# Shaping an antibody interface against a DUF2794 domain-containing protein

The starting design is an antibody Fv that sits across a helix, a pair of strands and a loop of its target, a DUF2794 domain-containing protein. Every structure and every effect on binding described here is computed rather than measured.

Target: MGGGPQPPRQKPFVGFDRRELNTILNLYGRKVASGEWRDYAMDFLKDRALFSIYKRASERPLYVIEKNPRLRNRQGQYMVTIEDGRVLKRGHELDTVLRVLELAVVR

Starting design: VH: QVQLQQSGPRLVRPSQTLSLTCAISGDSISTEERWWSWIRQSPSRGLEWLGRTLQYLVQINDYAVSVKSRITVNPDTSRNQFTLQLNSVTPEDTALYYCARLVRGESPRRLRYFDYWGQGTLVTVSS VL: QSALTQPASVSGSPGQSITISCTGTSSDVGVEDSVNWYQQHPDKAPKVLLYEVSKRPSGVSSRFSGSKSGNTASLTISGLQAEDQADYHCSSRNADNRTVFGGGTKLTVL

Co-folded model of the target and the binder:
């Protein structure tokens, strides 16, 4: 008997849903067009999902967009941090949290 | 197994548009975090990256500054291929053109490299 | 001249080890952990040999190794064979996170 489907993971990973990804990638595409952002990476972890935004070839992202469902009933499940680790914005609505990145000034 | 198959004309007149196609087998053009790229090679300038496209939920393009005003890279999801258009060519655009897949390595660094290349198309720009 | 400098040519005899260098500047940051190496035989497309300085894709011989010291990356080929005669290109990312290539090194065996 060949094996059946692999059993489900015991600890599911947190991801972005399609609506969240559309929101993030549309912002990312506009910032690439303006020349501010050059690359991204996504990480799906046990407790959170990360969308990391890069300007330079380095190991430290310029911004990280995080979704942490454990914080949904607290300060909100979404946040944006900058490369030094400071939280720029946290909240319950992704569009609202990402607005901080819409207004960021390129120097 | 992933393969990139190039096609397109090998002779282009000055001021015209150079147009090449890269067909993908063994992978989908719509796969996350894969960039589909064009690179050219000439004796005087060596390998030169031209641009790339990402086609995942939205289309995102990134072009080399030297050609940004003349280049377009378009994905075609229905045919699983992508094209290069380079407008207003001059003899300095004569080169061997490659398409290539840009992927990330493994954690934790996940830095990008070109793992599969097309066979190359020598395009001559002359009268 | 590109942001990445390679010797124009190197040579070695079968069985020897040879090293090809790839040097960038700190302002252009050509030789961080993002250095890749590509092998190109005549009339063939480049083929990835090493990525992230020293990682080998499946199917690449352990005779090929990579290292980095300061702003110089090195490709070392041990046990040189006739089939190693090819052009070798390094690549990395510039300050704008765009791909740049070295000028290439022609390796002659024998």
């Amino acid at each position: 008997m060949g094996g059946g489907p692999q059993p489900p993971r015991q600890k599911p990973f947190v991801g972005f849903d399609r609506r969240e990804l559309n929101t993030i990638l549309n912002l990312y595409g506009r910032k690439v067009a303006s020349g501010e952002w050059r690359d991204y990476a996504m990480d799906f972890l046990k407790d959170r999902a990360l969308f990391s935004i890069y300007k330079r070839a380095s190991e430290r992202p310029l911004y990280v967009i995080e979704k942490n469902p454990r914080l949904r009933n607290r300060q909100g499940q979404y946040m944006v941090t900058i490369e030094d680790g400071r939280v720029l914005k946290r909240g319950h609505e992704l569009d609202t949290v990402l607005r901080v990145l819409e207004l960021a000034v390129v120097r | 197994q992933v393969q990139l198959q190039q096609s397109g004309p090998r002779l282009v007149r000055p001021s015209q548009t150079l147009s090449l196609t890269c067909a993908i087998s063994g992978d989908s053009i719509s796969t996350e975090e894969r960039w589909w790229s064009w690179i050219r090679q000439s004796p005087s300038r060596g390998l030169e990256w031209l641009g790339r496209t990402l086609q995942y939920l939205v289309q995102i393009n990134d072009y080399a500054v030297s050609v940004k005003s003349r280049i377009t890279v378009n994905p075609d999801t229905s045919r699983n291929q992508f094209t290069l258009q380079l407008n207003s060519v001059t003899p300095e655009d004569t080169a061997l053109y490659y398409c290539a897949r840009l992927v990330r390595g493994e954690s934790p660094r996940r830095l990008r490299y070109f793992d599969y290349w097309g066979q190359g198309t020598l395009v001559t720009v002359s009268s | 001249q590109s942001a990445l400098t390679q010797p124009a040519s190197v040579s070695g005899s079968p069985g020897q080890s040879i090293t090809i260098s790839c040097t960038g500047t700190s302002s252009d940051v050509g030789v961080e952990d993002s250095v890749n190496w590509y092998q190109q035989h005549p009339d063939k497309a480049p083929k990835v040999l090493l990525y992230e300085v020293s990682k080998r894709p499946s199917g690449v011989s352990s005779r090929f190794s990579g290292s980095k010291s300061g702003n110089t990356a090195s490709l070392t080929i041990s046990g040189l064979q006739a089939e190693d005669q090819a052009d070798y290109h390094c690549s990395s990312r510039n300050a704008d996170n765009r791909t740049v290539f070295g000028g290439g090194t022609k390796l002659t065996v024998l």

Binder residues carry H: or L: for the heavy or light chain, and target residues have no prefix. Numbering is sequential along each chain.

CDR-H2 lies against the target helix at Leu21, Leu25, Tyr28 and Gly29. Four CDR-H3 arginines form salt bridges with Asp39 and Asp43 on a strand and Glu59 in the loop. CDR-H1 touches Met42, while CDR-L3 meets Arg38 and Ala57. Each mutant is made from, and compared with, the best design so far, called the incumbent.

## The helix and the strand beside it

The predicted affinity conferred by H:Leu57Pro trails that of the incumbent. The CDR-H2 leucine rests against Leu21 and Leu25, whereas the mutant cannot be placed reliably on the target. Proline has a shorter reach and restricts the backbone, so it may distort this loop.

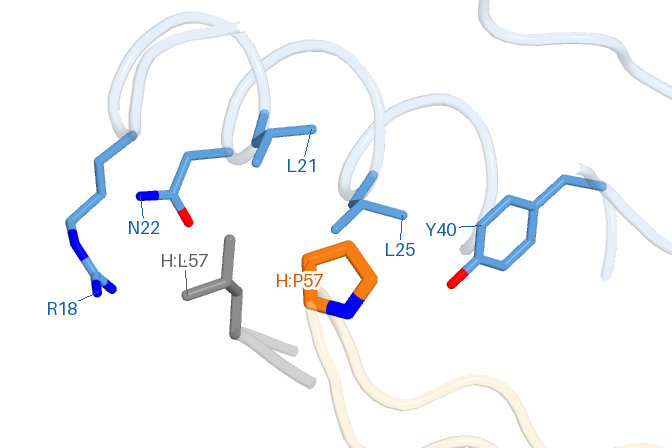
H:Leu57Pro is laid onto the earlier pose near Leu21 and Leu25, with the old side chain gray, the new one orange and target residues blue. Only one of the repeated predictions is pictured each time, with dashes for its possible hydrogen bonds; the discussion ignores those that don't recur across predictions.

For H:Arg104Leu, the computed consequence for complex formation is a loss. This CDR-H3 arginine forms a salt bridge with Asp39 and a hydrogen bond to the Tyr40 backbone. A leucine side chain can make neither, which may explain why the mutant has no well-defined pose.

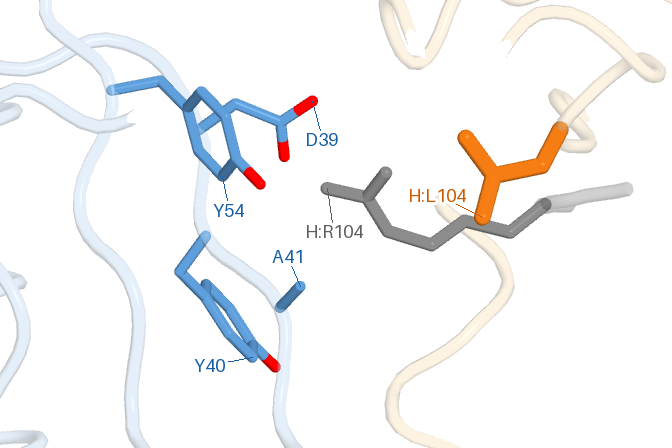
H:Arg104Leu is shown with Asp39, Tyr40, Ala41 and Tyr54.

As long as H:Leu54Ile and L:Asp96Gly are included, the binder is expected to underperform the incumbent. H:Leu54 in CDR-H2 contacts Tyr40, and L:Asp96 in CDR-L3 uses its backbone to hydrogen-bond with Arg38. The mutant's placement is uncertain. Isoleucine branches closer to the backbone and glycine adds flexibility, so either could be responsible.

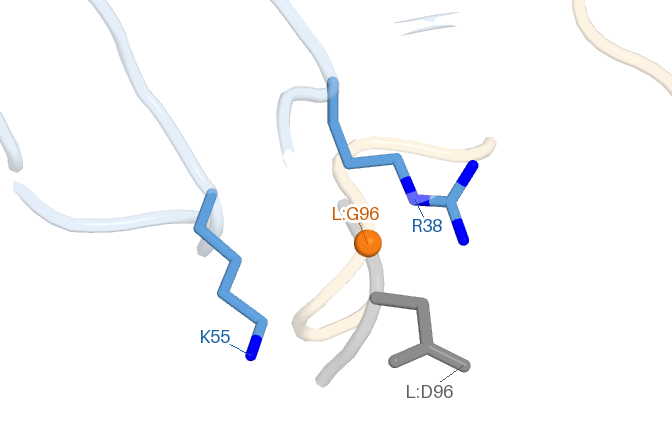
L:Asp96Gly is laid onto the earlier pose beside Arg38 and Lys55.

The modelled affinity with H:Leu57Gln roughly equals that of the incumbent. Glutamine gives up Leu21 and Leu25 for Arg18, while H:Tyr56 picks up Leu21 and H:Ile60 picks up Leu25. Farther away, H:Arg112 gains a hydrogen bond to the Tyr40 backbone and H:Arg110 loses its salt bridge with Asp43. Neighbors seem able to cover for the leucine, which suggests that proline's problem lies in the backbone. The substitution is not kept.

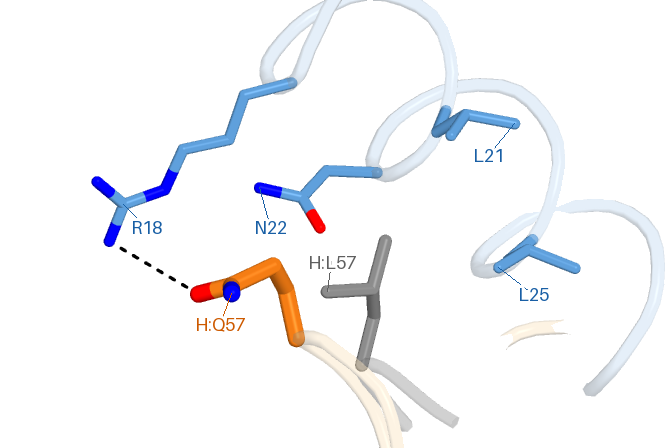
H:Leu57Gln is shown with Arg18, Leu21, Asn22 and Leu25.

With H:Ile60Asp, the predicted effect on binding is a loss. The CDR-H2 isoleucine covers Tyr28 and Gly29, and the mutant finds no dependable pose. A helical glycine leaves a shallow surface that a nonpolar group can cover, and burying a carboxylate there probably costs too much lost hydration.

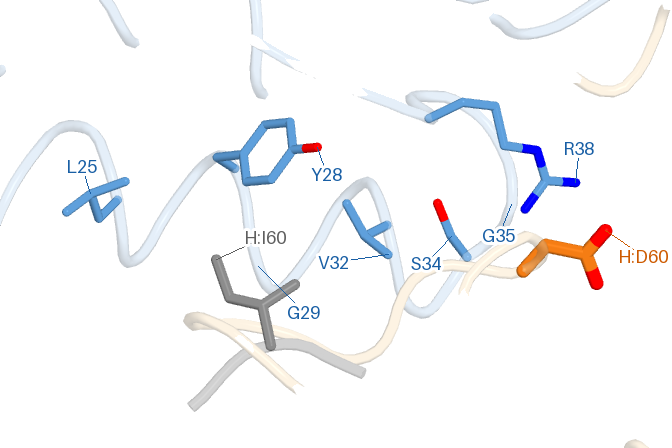
H:Ile60Asp is laid onto the earlier pose near Leu25, Tyr28, Gly29 and Val32.

A binder carrying H:Val58Trp is expected to bind less well than the incumbent. Valine sits against Leu25, but with tryptophan the complex is poorly defined. The large indole may not fit between CDR-H2 and the helix. The starting design remains the incumbent.

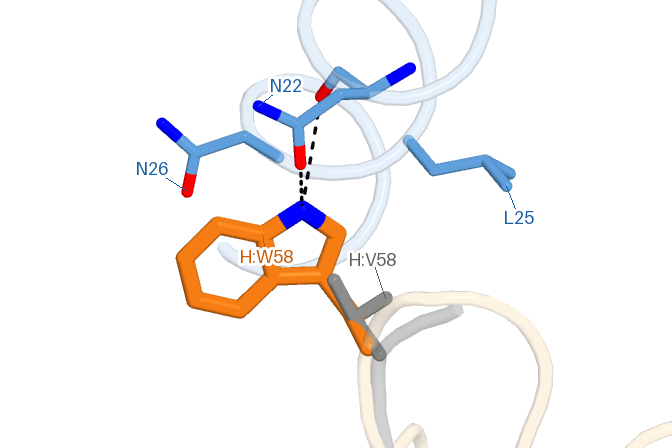
H:Val58Trp is shown with Asn22, Leu25 and Asn26.

## The target loop and the helix face

The predicted affinity conferred by L:Asn97Phe exceeds that of the incumbent. This CDR-L3 asparagine touches only Arg38, whereas phenylalanine reaches Arg38, Asp39, Tyr54, Lys55, Arg56 and Ala57. Hydrogen bonds also appear between the backbones of L:Ala95 and Ala57, and from H:Arg112 to the Tyr40 backbone. Although this patch is rich in charges, the carbon stems of arginine and lysine, together with Tyr54, plausibly offer a good seat for a nonpolar ring. The substitution is carried forward.

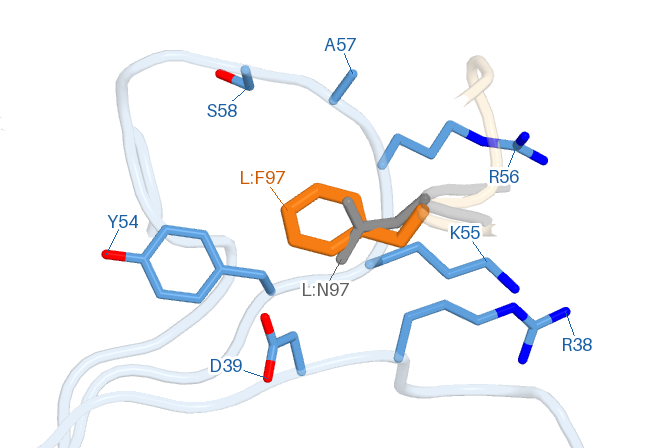
L:Asn97Phe is shown with Arg38, Asp39 and the stretch from Tyr54 to Ser58.

For H:Val58Tyr, the modelled consequence for complex formation is a loss. Tyrosine replaces the compact contact with Leu25, and no trustworthy pose results. Two aromatic residues now fare worse than valine here, supporting the inference that space is limited.

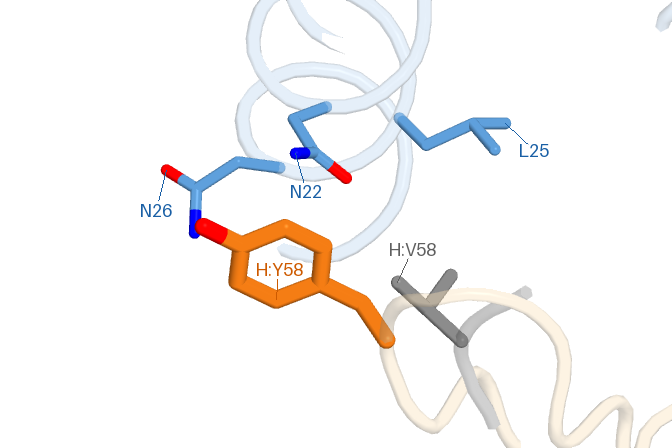
H:Val58Tyr is shown with Asn22, Leu25 and Asn26.

## Where the strands meet the loop

As long as H:Arg110His is included, the binder is expected to outbind the incumbent. By this stage the CDR-H3 arginine only grazes Met42 and Asp43. Histidine lies instead by Asp39, Tyr40, Ala41 and Tyr54, also with light contact. A compact ring may suit the site, though such faint contacts do not explain the gain. This mutant becomes the incumbent.

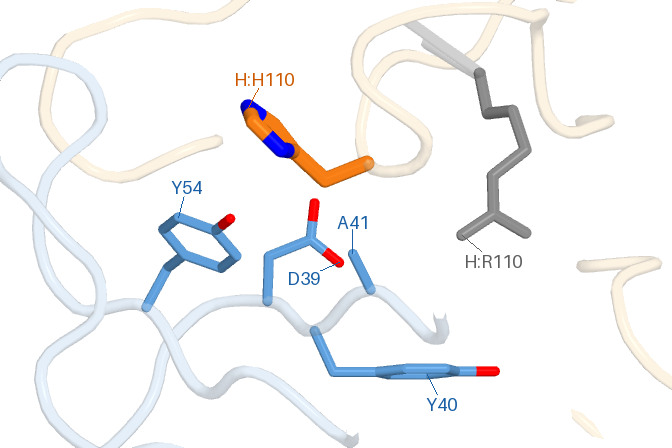
H:Arg110His is shown near Asp39, Tyr40, Ala41 and Tyr54, with the old binder laid onto the new pose.

The computed affinity with the reversion L:Phe97Asn falls below that of the incumbent. Asparagine keeps Arg38 and Asp39 and hydrogen-bonds to the latter, but lets go of everything from Tyr54 to Ala57. The backbones of H:Glu32 and L:Asp96 gain hydrogen bonds, while H:Leu57 loses Leu21 and L:Asp96 loses a salt bridge with Arg56. Broad packing appears to be worth more here than the added hydrogen bonds, and phenylalanine stays.

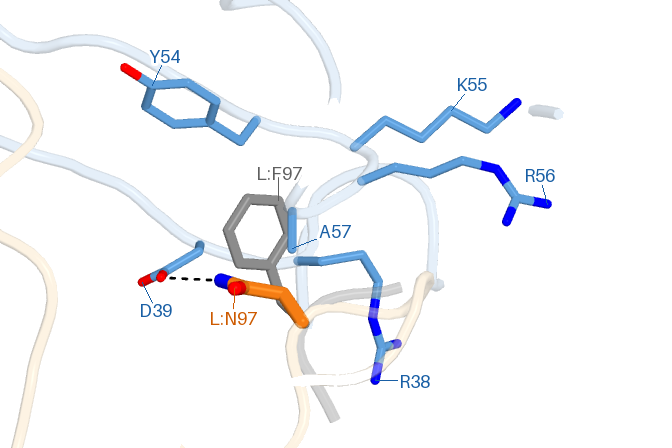
L:Phe97Asn is shown with Arg38, Asp39 and the stretch from Tyr54 to Ala57.

When H:Tyr56Trp and L:Asp96Ile are combined, the predicted effect on binding is a large loss. In the incumbent, H:Tyr56 brushes Leu21 and Leu25 on the helix, and L:Asp96 pairs with Arg56. The mutant cannot be positioned with confidence. Extra bulk in CDR-H2, removal of the salt bridge, or both could be the cause.

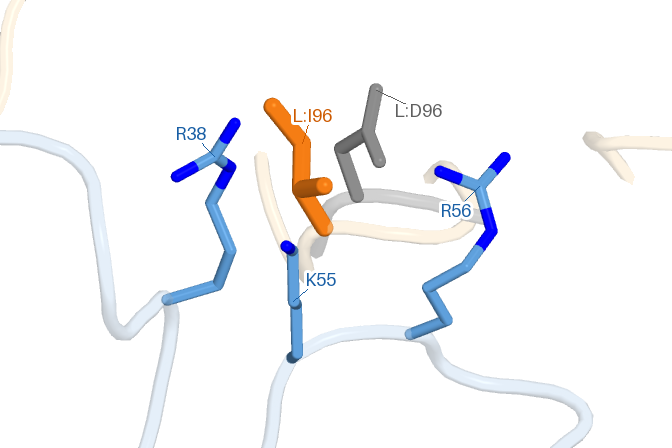
L:Asp96Ile is laid onto the earlier pose beside Arg38, Lys55 and Arg56.

With L:Ala95Glu and L:Phe97Met in place, the binder is expected to outbind the incumbent. Glutamate preserves the backbone hydrogen bond with Ala57. Methionine contacts Arg38, Asp39, Tyr54 and Arg56, giving up Lys55 and Ala57, while L:Val31 in CDR-L1 now meets Ala57. An acid may complement this basic loop, and a flexible nonpolar chain may mold to it, but neither substitution can be credited alone. Both are carried forward.

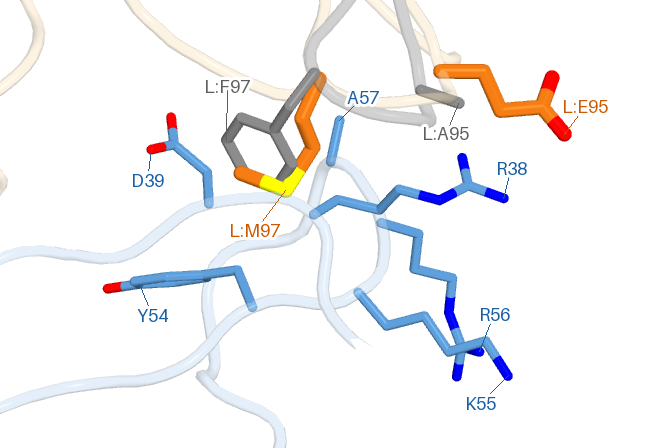
L:Ala95Glu and L:Phe97Met are shown with Arg38, Asp39 and the stretch from Tyr54 to Ala57.

The predicted affinity conferred by L:Met97Glu trails that of the incumbent. Glutamate lies against Arg38, Lys55, Arg56 and Ala57, but loses Tyr54 and brings its negative charge close to Asp39. New contacts from H:Glu32, H:Trp35 and H:Arg52 do not make up the difference. Repulsion is a likely cause, since even a mostly basic patch can disfavor an acid placed beside one of its own.

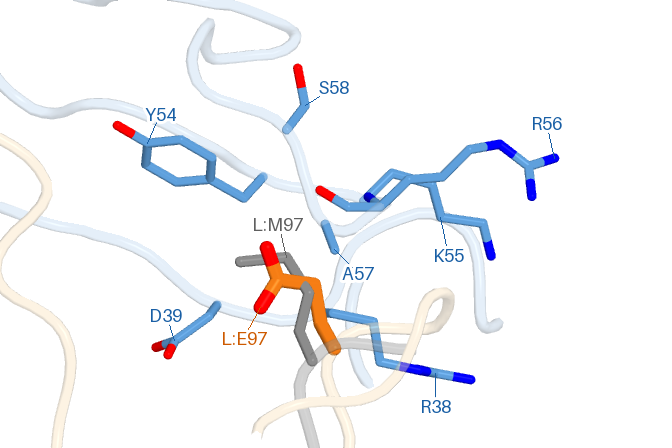
L:Met97Glu is shown with Arg38, Asp39 and the stretch from Tyr54 to Ser58.

## CDR-H3 over Asp39

For H:Arg112Leu, the computed consequence for complex formation is a large loss. Arginine forms a salt bridge with Asp39 and a hydrogen bond to the Tyr40 backbone, whereas leucine makes no lasting contact. A salt bridge from H:Arg52 to Asp39 also disappears, though H:Asp62 gains contact with Val32. H:Arg112 appears to anchor a wider polar network, and it is retained.

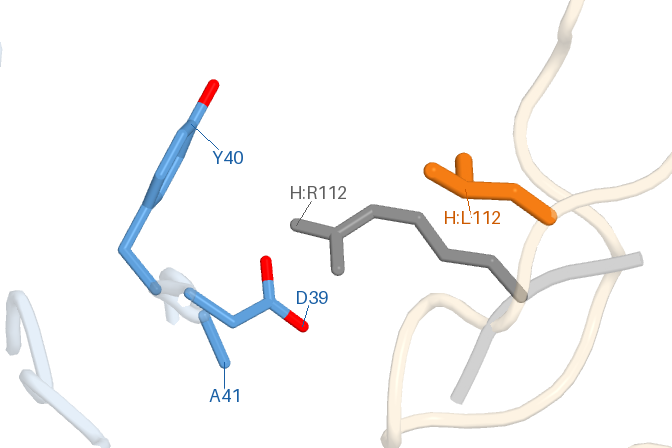
H:Arg112Leu is shown with Asp39, Tyr40 and Ala41.

As long as H:His110Pro is included, the binder is predicted to bind better than the incumbent. Histidine by now only skims Ala41, while proline settles against Asp39, Tyr40, Ala41 and Tyr54. In addition, H:Glu33 hydrogen-bonds to the Met42 backbone, H:Leu54 contacts Tyr40 and H:Arg104 contacts Ala41. The progression from arginine through histidine to proline suggests that a close, compact fit matters more here than charge. Proline may also steady the loop, and it is carried forward.

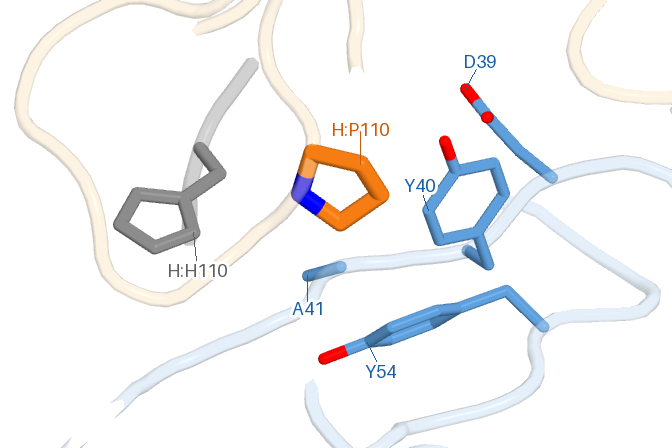
H:His110Pro is shown near Asp39, Tyr40, Ala41 and Tyr54, with the old binder laid onto the new pose.

## Met42 and the neighboring helix

The modelled affinity conferred by H:Glu32Leu together with L:Thr99Tyr exceeds that of the incumbent. In CDR-H1, leucine contacts Met42 just as glutamate does. In CDR-L3, tyrosine lightly touches Asp39, where threonine has no consistent contact. L:Glu95 gains a hydrogen bond to the Ser58 backbone, while the H:Glu33 hydrogen bond to Met42 and the H:Leu54 contact with Tyr40 are lost. Leucine is plausibly a better partner for nonpolar methionine, but the two contributions cannot be separated. Both substitutions are kept.

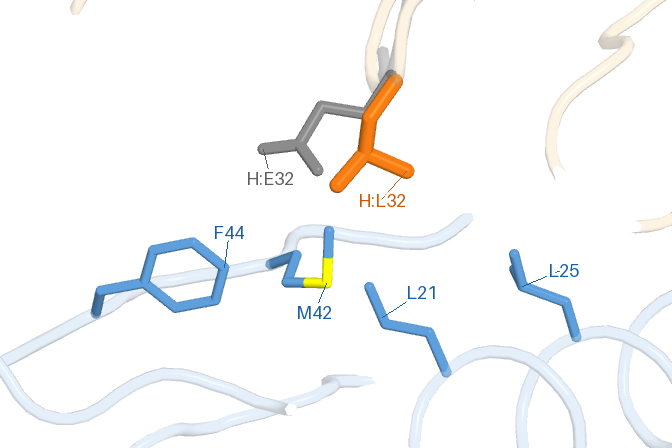
H:Glu32Leu is shown with Leu21, Leu25, Met42 and Phe44.

With H:Ile60Phe, the predicted effect on complex formation is a loss. Isoleucine now spans Leu25, Tyr28, Gly29 and Val32, and phenylalanine keeps all but Val32. Elsewhere, H:Glu33 loses its packing against Met42 and L:Val31 parts from Ala57. Since aspartate also fares worse, this site seems to need an aliphatic shape as well as nonpolar character.

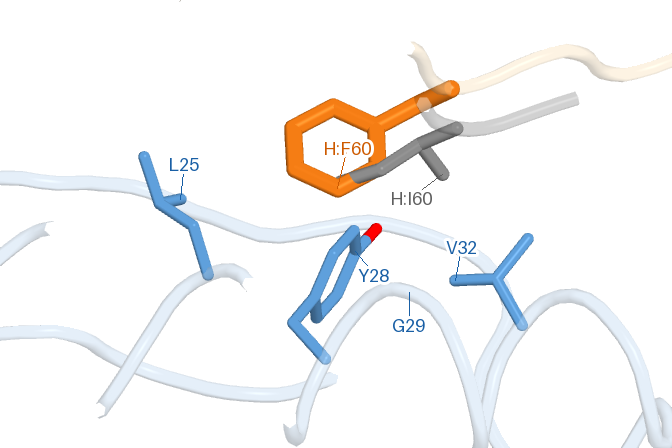
H:Ile60Phe is shown with Leu25, Tyr28, Gly29 and Val32.

## The whole interface

The best design carries H:Glu32Leu, H:Arg110Pro, L:Ala95Glu, L:Asn97Met and L:Thr99Tyr. Its predicted binding is far better than that of the starting design, and its interface is modelled with confidence.

Final design: VH: QVQLQQSGPRLVRPSQTLSLTCAISGDSISTLERWWSWIRQSPSRGLEWLGRTLQYLVQINDYAVSVKSRITVNPDTSRNQFTLQLNSVTPEDTALYYCARLVRGESPRPLRYFDYWGQGTLVTVSS VL: QSALTQPASVSGSPGQSITISCTGTSSDVGVEDSVNWYQQHPDKAPKVLLYEVSKRPSGVSSRFSGSKSGNTASLTISGLQAEDQADYHCSSRNEDMRYVFGGGTKLTVL

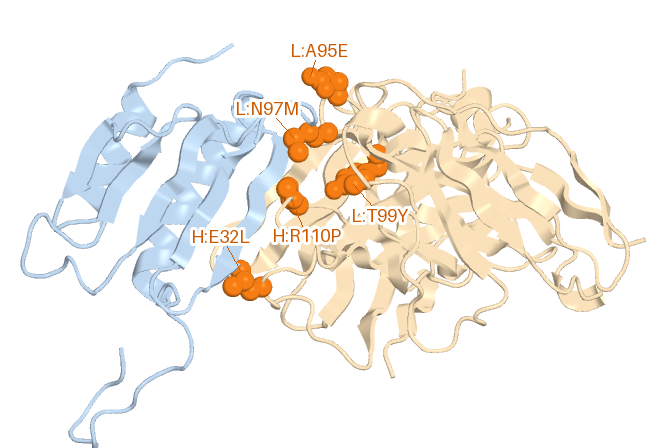
The final complex is shown with the target pale blue, the binder pale orange and the side chains that differ from the start as orange spheres.

On the strands, the predictions favor arginines that pair with the target's acids and hydrogen-bond to its backbone. In the final model, H:Arg112 engages Asp39 and Tyr40, H:Arg104 engages Asp43 and Met42, and H:Arg52 and L:Arg93 also pair with Asp39. Nearby, H:110 does best with compact proline. Leucine at H:32, against Met42, is favored jointly with tyrosine at L:99.

At the loop, the predictions favor a sizeable nonpolar side chain at L:97, either phenylalanine or, together with L:Glu95, methionine. L:Glu95 hydrogen-bonds with Ala57 and Ser58, and L:Asp96 pairs with Arg38 and Arg56, although neither position is tested alone. Along the helix, the preference is for modest aliphatic residues, H:Val58 and H:Ile60, while H:57 accepts leucine or glutamine.

The predictions argue against aromatic bulk at H:58 or H:60, an acid at H:60 or L:97, a small polar residue such as asparagine at L:97, and proline at H:57. They also disfavor trading H:Arg104 or, especially, H:Arg112 for a nonpolar side chain such as leucine.